# Designing a minibinder against MreB

A phenylalanine stands on a helix of the target, its aromatic ring beside a nonpolar patch bordered by charged side chains. That target is the rod shape-determining protein MreB from Gammaproteobacteria, and the binder is a 67-residue miniprotein with two helices. Nothing here is measured in a laboratory: every structure and outcome is a computed prediction.

Target sequence: MIKKLFTEKLYVKITRNRFEIMKVSGDLAVEVVSPAEPFSTSRLLIGEFRLAERHLSDGIKKVLPKQFLKKSPEILMHPLEMIEGGLSEVEEKILREIALGTGAHKVEIWLGKELTPQEAAEKLENA

Starting binder: QKLSERDQRLLNIFLNRIERYEKKMEEMAAKAGDDEESKEERRILRREWRPVLQQALKFLKEIEAKQ

The predicted pose of the binder on its target:
């Protein structure tokens, strides 16, 4: 059994000043982060780069077991707000960088409908 | 929700800088592979270009403040 099959996969839904971080297998643990100091603005889902990165990283640590796992997770980032007409290139790159900054080795962005855990896992596997 | 010609040109300058860094990161990934040492080198490169992203984000926030 190769270690790739045991890499944790996370589905992160993003709304105004809120991360919902879900494991897509196992116990399907969920952590919700909505900090008192907002990382969103009225128009930008991520307006405070370092604040968003820090809070996402902290939330990820709460859902992942303290571990033997040395492999960094895979993250599917799913903005649900402020995406009318899609994401600008800068916004997409910001989302990708904050996810990579938490330690993820693979990051994908999804702009479609909300996904089940299995659908989110499939998006990451097929990327 | 229209950008002025000046603001669009400035945004394009940031985007062009970002694209050059991304190409460099892709070239490094292709040459170095996926071992842990190679991943750490790419992580270091990302730290070097992250200020460009932060400047682009700051610019977007300034555009937002103008309406």
């Amino acid at each position: 059994m190769i270690k790739k099959l045991f890499t944790e996969k996370l589905y992160v839904k993003i709304t105004r000043n809120r991360f919902e971080i879900m494991k897509v297998s196992g116990d399907l643990a969920v952590e919700v982060v909505s900090p008192a100091e907002p990382f969103s603005t009225s128009r930008l889902l991520i307006g405070e780069f370092r604040l968003a990165e820090r809070h996402l990283s902290d939330g990820i640590k709460k859902v992942l077991p303290k571990q033997f796992l040395k492999k960094s997770p895979e993250i599917l980032m799913h903005p649900l707000e402020m995406i009318e007409g899609g994401l600008s290139e800068v916004e997409e790159k910001i989302l990708r960088e904050i996810a990579l900054g938490t330690g993820a080795h693979k990051v994908e962005i999804w702009l479609g409908k909300e996904l089940t855990p299995q659908e989110a896992a499939e998006k990451l596997e097929n990327a | 929700q229209k950008l002025s010609e000046r603001d669009q040109r400035l945004l394009n300058i940031f985007l062009n800088r970002i694209e050059r860094y991304e190409k460099k990161m892709e070239e490094m990934a292709a040459k170095a592979g996926d071992d842990e040492e190679s991943k750490e080198e790419r992580r270091i490169l990302r730290r070097e270009w992250r200020p460009v992203l932060q400047q682009a984000l700051k610019f977007l926030k300034e555009i937002e403040a103008k309406q």

Each candidate is made from, and compared with, the reference, meaning the best design so far.

## 1. Positions 46, 53 and 64

Does changing R to M at position 46, L to M at 53 and E to N at 64 sacrifice binding strength?

Result: Yes, predicted strength falls sharply, and the starting design remains the reference.

Along the binder's second helix, R46 rests on target L100, L53 on target I94 and E97, and E64 hydrogen-bonds to the target loop at T41, S42 and R43. The candidate cannot be placed reliably on MreB, so its contacts are unknown and no single substitution can be blamed.

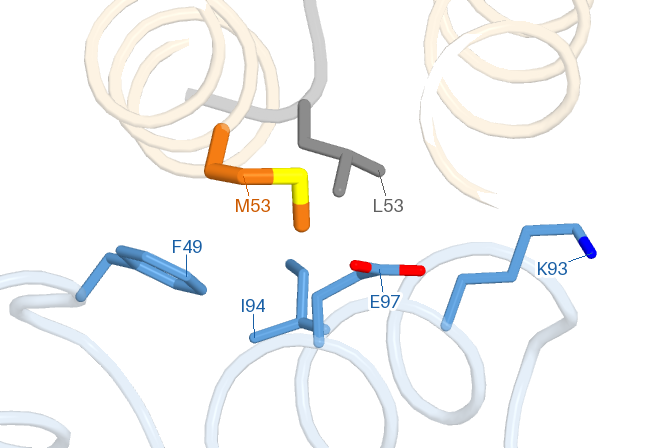
L to M at position 53 near target F49, K93, I94 and E97, with the old side chain gray, the new one orange and target residues blue. In every panel, a dashed line is a polar contact in that particular model; the text follows the consensus of the predictions, so the two can differ.

## 2. Positions 19 and 54

What is your verdict on E to R at position 19 with Q to M at 54: a help, a hindrance, or neither?

Result: A help to predicted binding, and this becomes the reference.

Binder E19 sits near the like charge of target E89, whereas R19 forms a salt bridge with it. Binder M54 keeps the glutamine's contact with target F49 and also reaches target R50, while binder R46 leaves target L100. Matched charges and better nonpolar packing may both contribute.

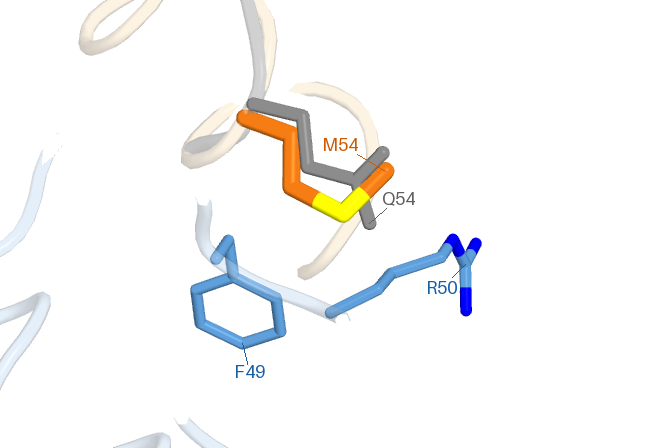
Q to M at position 54, with target F49 and R50.

## 3. Position 22

Might a candidate with E to R at position 22 bind more poorly?

Result: Yes, poorer binding is expected, so E22 stays.

Binder E22 forms a salt bridge with target K93. Arginine still lies against that lysine but puts positive beside positive. The reversal probably outweighs the packing gained elsewhere by binder R19, R46 and W49.

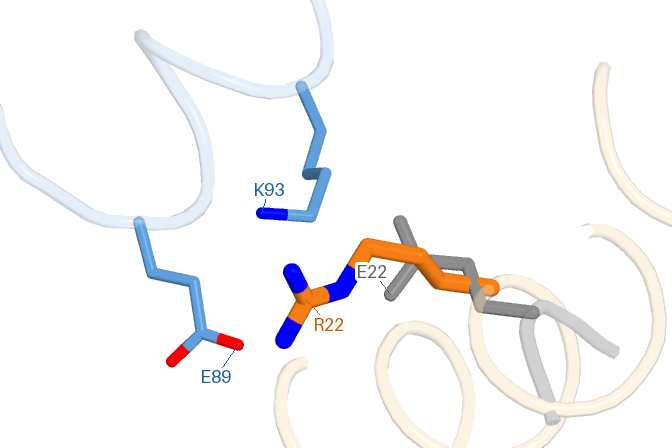
E to R at position 22, with target E89 and K93.

## 4. Position 16

What is your call on N to T at position 16: keep, cut, or indifferent?

Result: Indifferent; predicted binding is flat, and the reference stands.

Neither side chain makes a lasting contact with MreB from this spot on the first helix, which fits the unchanged outcome.

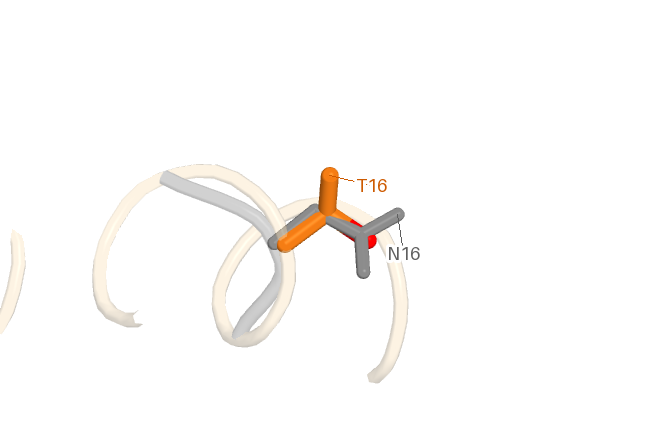
N to T at position 16, with no target residue close enough to draw.

## 5. Position 63

Will MreB be bound less tightly after I to V at position 63?

Result: No, about as tightly in the prediction, and I63 is retained.

Although it adjoins the hydrogen-bonding E64 of the binder, position 63 has no stable target contact with either residue. Trimming a carbon here seems to cost nothing.

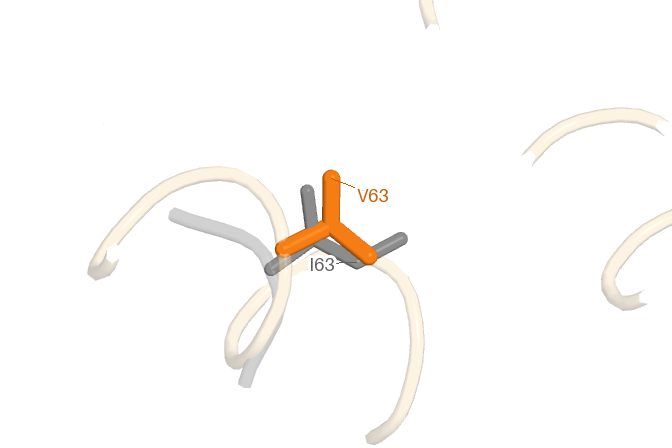
I to V at position 63, with no target residue near enough to show.

## 6. Position 49

If we introduce W to L at position 49, should we expect the binder to improve?

Result: Yes, a large improvement is expected, and this is the new reference.

Both residues lie against target E97 from the second helix. With leucine, binder Q1 reaches target R43 and binder R46 regains target L100, while binder R50 loses its salt bridge to target E97. The smaller side chain may let the binder settle better, though the contacts alone do not explain so large a gain.

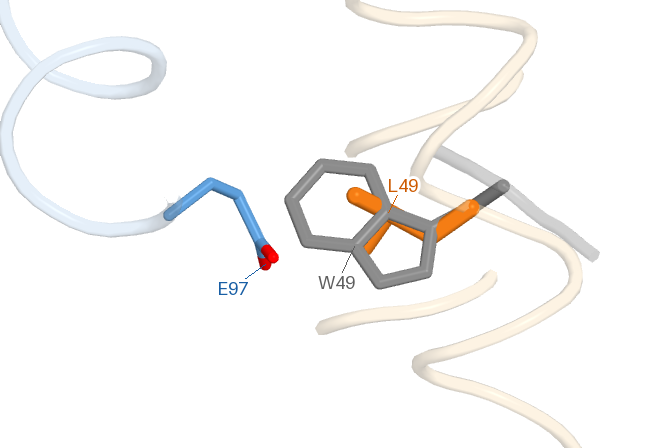
W to L at position 49, with target E97.

## 7. Positions 1 and 19

Does Q to W at position 1, together with R to F at 19, sacrifice binding strength?

Result: Yes, computed strength drops, and neither is kept.

At the binder's tip, W1 touches target L44 as well as R43. However, uncharged F19 gives up the salt bridge to target E89, and binder R46 and L49 lose their contacts with target L100 and E97, respectively. These losses plausibly outweigh the added packing.

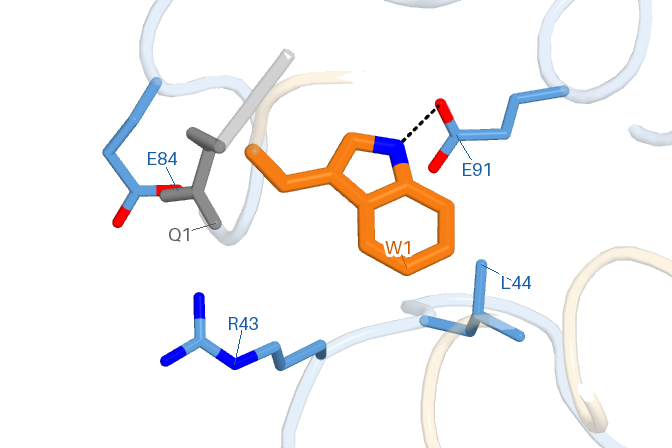
Q to W at position 1, with the old binder laid onto the new pose near target R43, L44, E84 and E91.

## 8. Positions 18, 22 and 61

Are I to W at position 18, E to V at 22 and K to H at 61 together a help, a hindrance, or neither?

Result: A severe hindrance to predicted binding, so the reference holds.

In the reference, binder I18 leans on target K93 and binder E22 pairs with its charge. Binder K61 hydrogen-bonds to the backbone of target G47 and forms a salt bridge with target E48. The candidate has no trustworthy bound arrangement, so crowding by tryptophan and lost charge pairing are only possible explanations.

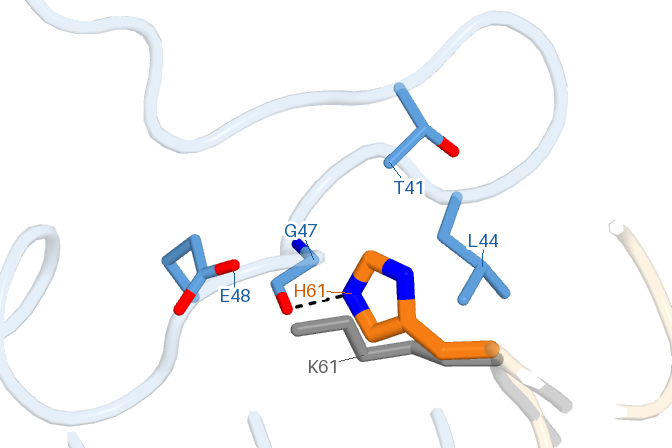
K to H at position 61, with target T41, L44, G47 and E48.

## 9. Position 42

Might R to K at position 42 be expected to weaken binding?

Result: Yes, weaker binding is predicted, and R42 stays.

Both side chains are positive, and neither steadily touches MreB from this part of the second helix. The contacts do not explain the decline.

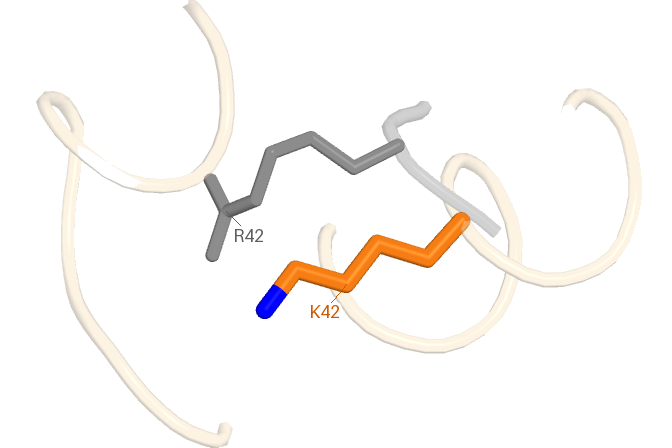
R to K at position 42, with no target residue within drawing range.

## 10. Positions 1, 19 and 50

Keep, cut, or indifferent: how would you call Q to R at position 1, R to L at 19 and R to F at 50?

Result: Cut; modelled binding worsens greatly.

Binder R1 trades contact with target R43 for a backbone hydrogen bond to target E84 and a salt bridge to E91. Binder L19 now touches target K93, and binder F50 meets target F49 and R50, but the replaced arginines' salt bridges to target E89 and E53 are gone. Binder L53 also shifts from target K93 and I94 to F49. Nonpolar contact seems a poor exchange for those charge pairs, though the substitutions cannot be judged separately.

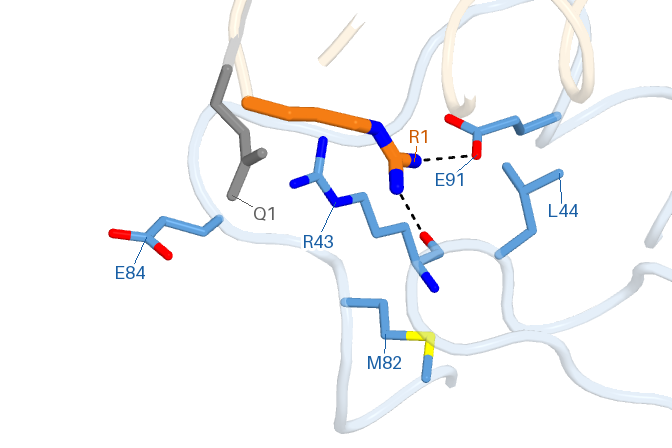
Q to R at position 1, with the old binder laid onto the new pose near target R43, L44, M82, E84 and E91.

## 11. Positions 10, 11 and 51

Will MreB be held less tightly after L to K at position 10, L to V at 11 and P to E at 51?

Result: No, more tightly by prediction, and all three enter the reference.

Binder E51 forms a salt bridge with target R50, where proline has no lasting contact. Removing proline may also steady the second helix. Position 10 stays off the interface, the shorter V11 only grazes target V90, and binder Q1 leaves target R43. Position 51 is a plausible source of the gain, but it is not tested alone.

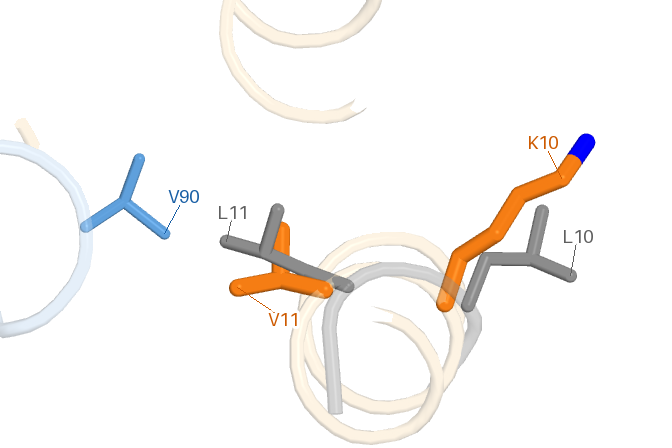
L to V at position 11 and L to K at 10, with target V90.

## 12. Positions 1, 27 and 60

Should we expect improvement from Q to S at position 1, E to A at 27 and L to M at 60?

Result: No, expect no meaningful change; the reference stays.

Binder positions 1 and 27 make no persistent target contact before or after. M60 covers target L44 and V90 just as leucine does, suggesting that either nonpolar side chain suits this patch.

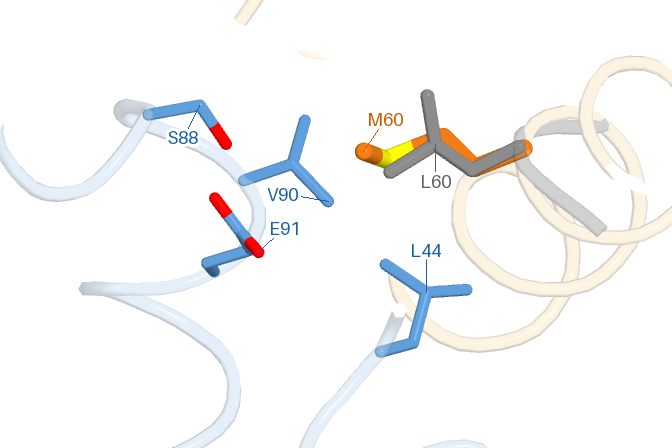
L to M at position 60, with target L44, S88, V90 and E91.

## 13. Positions 16 and 65

Does N to T at position 16 with A to R at 65 sacrifice binding strength?

Result: No, predicted strength is preserved, though neither is carried forward.

Neither binder position engages MreB in either design, so the added positive charge apparently finds no partner.

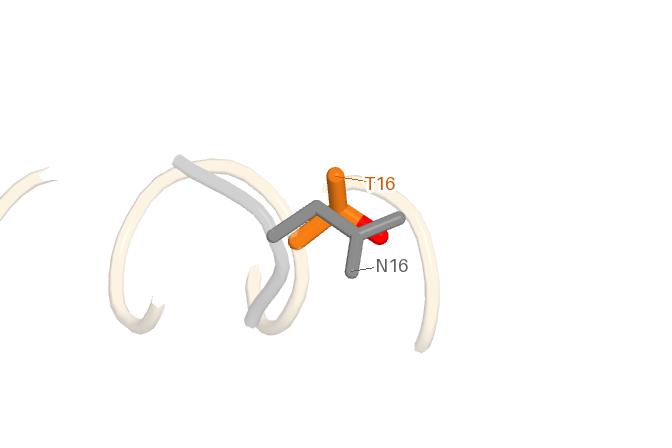
N to T at position 16, with no target residue close enough to appear.

## 14. Positions 1 and 53

Would you judge Q to K at position 1 with L to T at 53 a help, a hindrance, or neither?

Result: Neither, really; computed binding is similar, and the reference is unchanged.

Unlike the glutamine, binder K1 hydrogen-bonds to the backbone of target M82 and pairs with target E91. The smaller T53 keeps target I94 and E97 but loses K93. Among other shifts, binder V11 regains target V90 and binder E51 loses its salt bridge. Gains and losses may simply cancel.

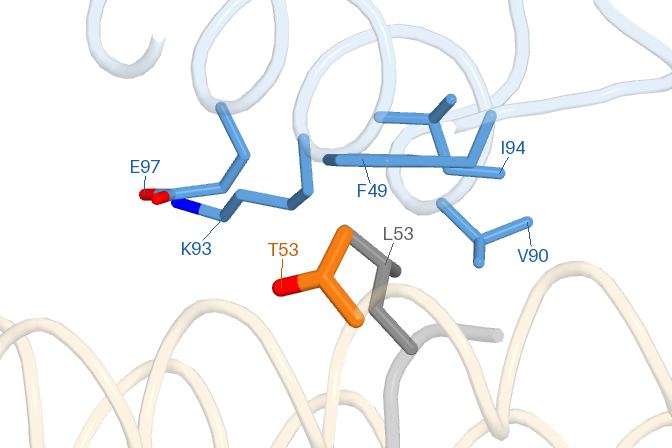
L to T at position 53, with target F49, V90, K93, I94 and E97.

## 15. Positions 19, 22 and 50

Might R to Q at position 19, E to R at 22 and R to K at 50 give a poorer binder?

Result: Yes, poorer binding is expected, and the candidate is set aside.

Binder Q19 loses the salt bridge to target E89, and binder R22 pairs with target E97 instead of K93. Binder K50 keeps target F49 and E53 but loses the arginine's hydrogen bond to the backbone of target E97. Disrupted charge pairing on the first helix is a plausible cause, in line with candidate 3.

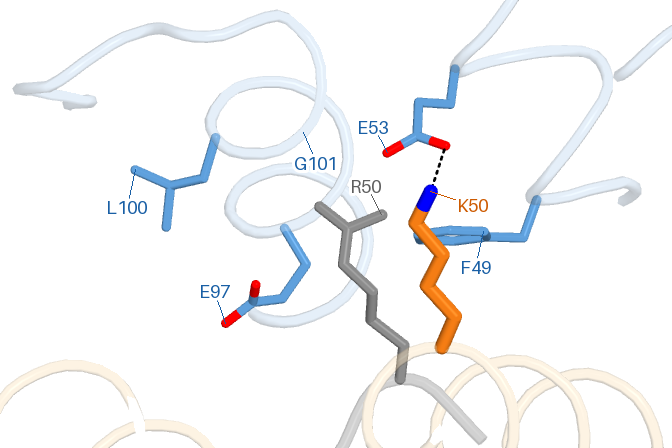
R to K at position 50, with target F49, E53, E97, L100 and G101.

## 16. Positions 1 and 60

If we introduce Q to S at position 1 and L to M at 60, should the binder improve?

Result: No, little change is predicted, and the reference remains.

Binder S1 only brushes target R43, and M60 preserves leucine's contacts with target L44 and V90. This echoes candidate 12 and suggests that its substitution at position 27 matters little.

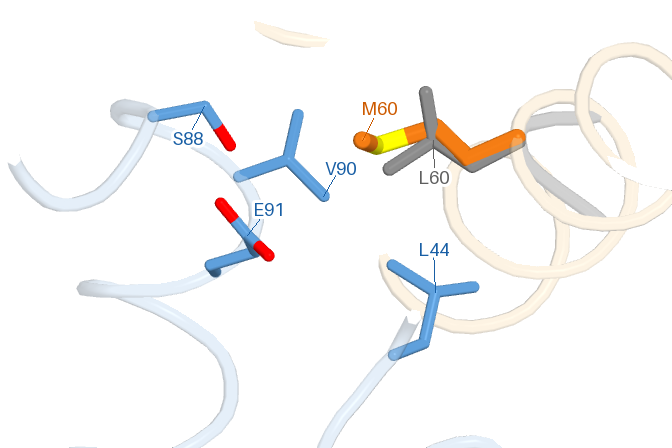
L to M at position 60, beside target L44, S88, V90 and E91.

## What MreB wants from a binder

The best design is candidate 11, predicted to bind far better than the start. It carries R19 and M54 from candidate 2, L49 from candidate 6, and its own K10, V11 and E51.

Final binder: QKLSERDQRKVNIFLNRIRRYEKKMEEMAAKAGDDEESKEERRILRRELREVLMQALKFLKEIEAKQ

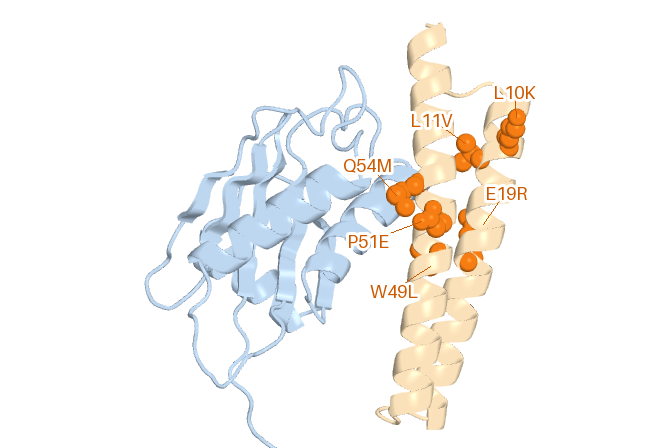
The final complex, with the target pale blue, the binder pale orange and side chains that differ from the start as orange spheres.

The predictions favor a nonpolar core in which binder L15, L53, M54, A56, L57 and L60 cover target L44, F49, V90 and I94. Methionine serves as well as leucine at binder position 60, while leucine is strongly preferred to bulky tryptophan at 49.

Around that core, they favor complementary charges: binder R19 with target E89, binder E22 with target K93, binder R46 with target E97, binder R50 with target E53, binder E51 with target R50, and binder K61 with target E48. Binder E64 adds hydrogen bonds to the target loop from T41 to R43. Most of these preferences rest on modelled contacts and grouped substitutions.

The predictions argue against arginine at binder position 22 and, for unclear reasons, lysine at 42. Less certainly, they discourage proline at 51 and trading the charged residues around the core for neutral ones.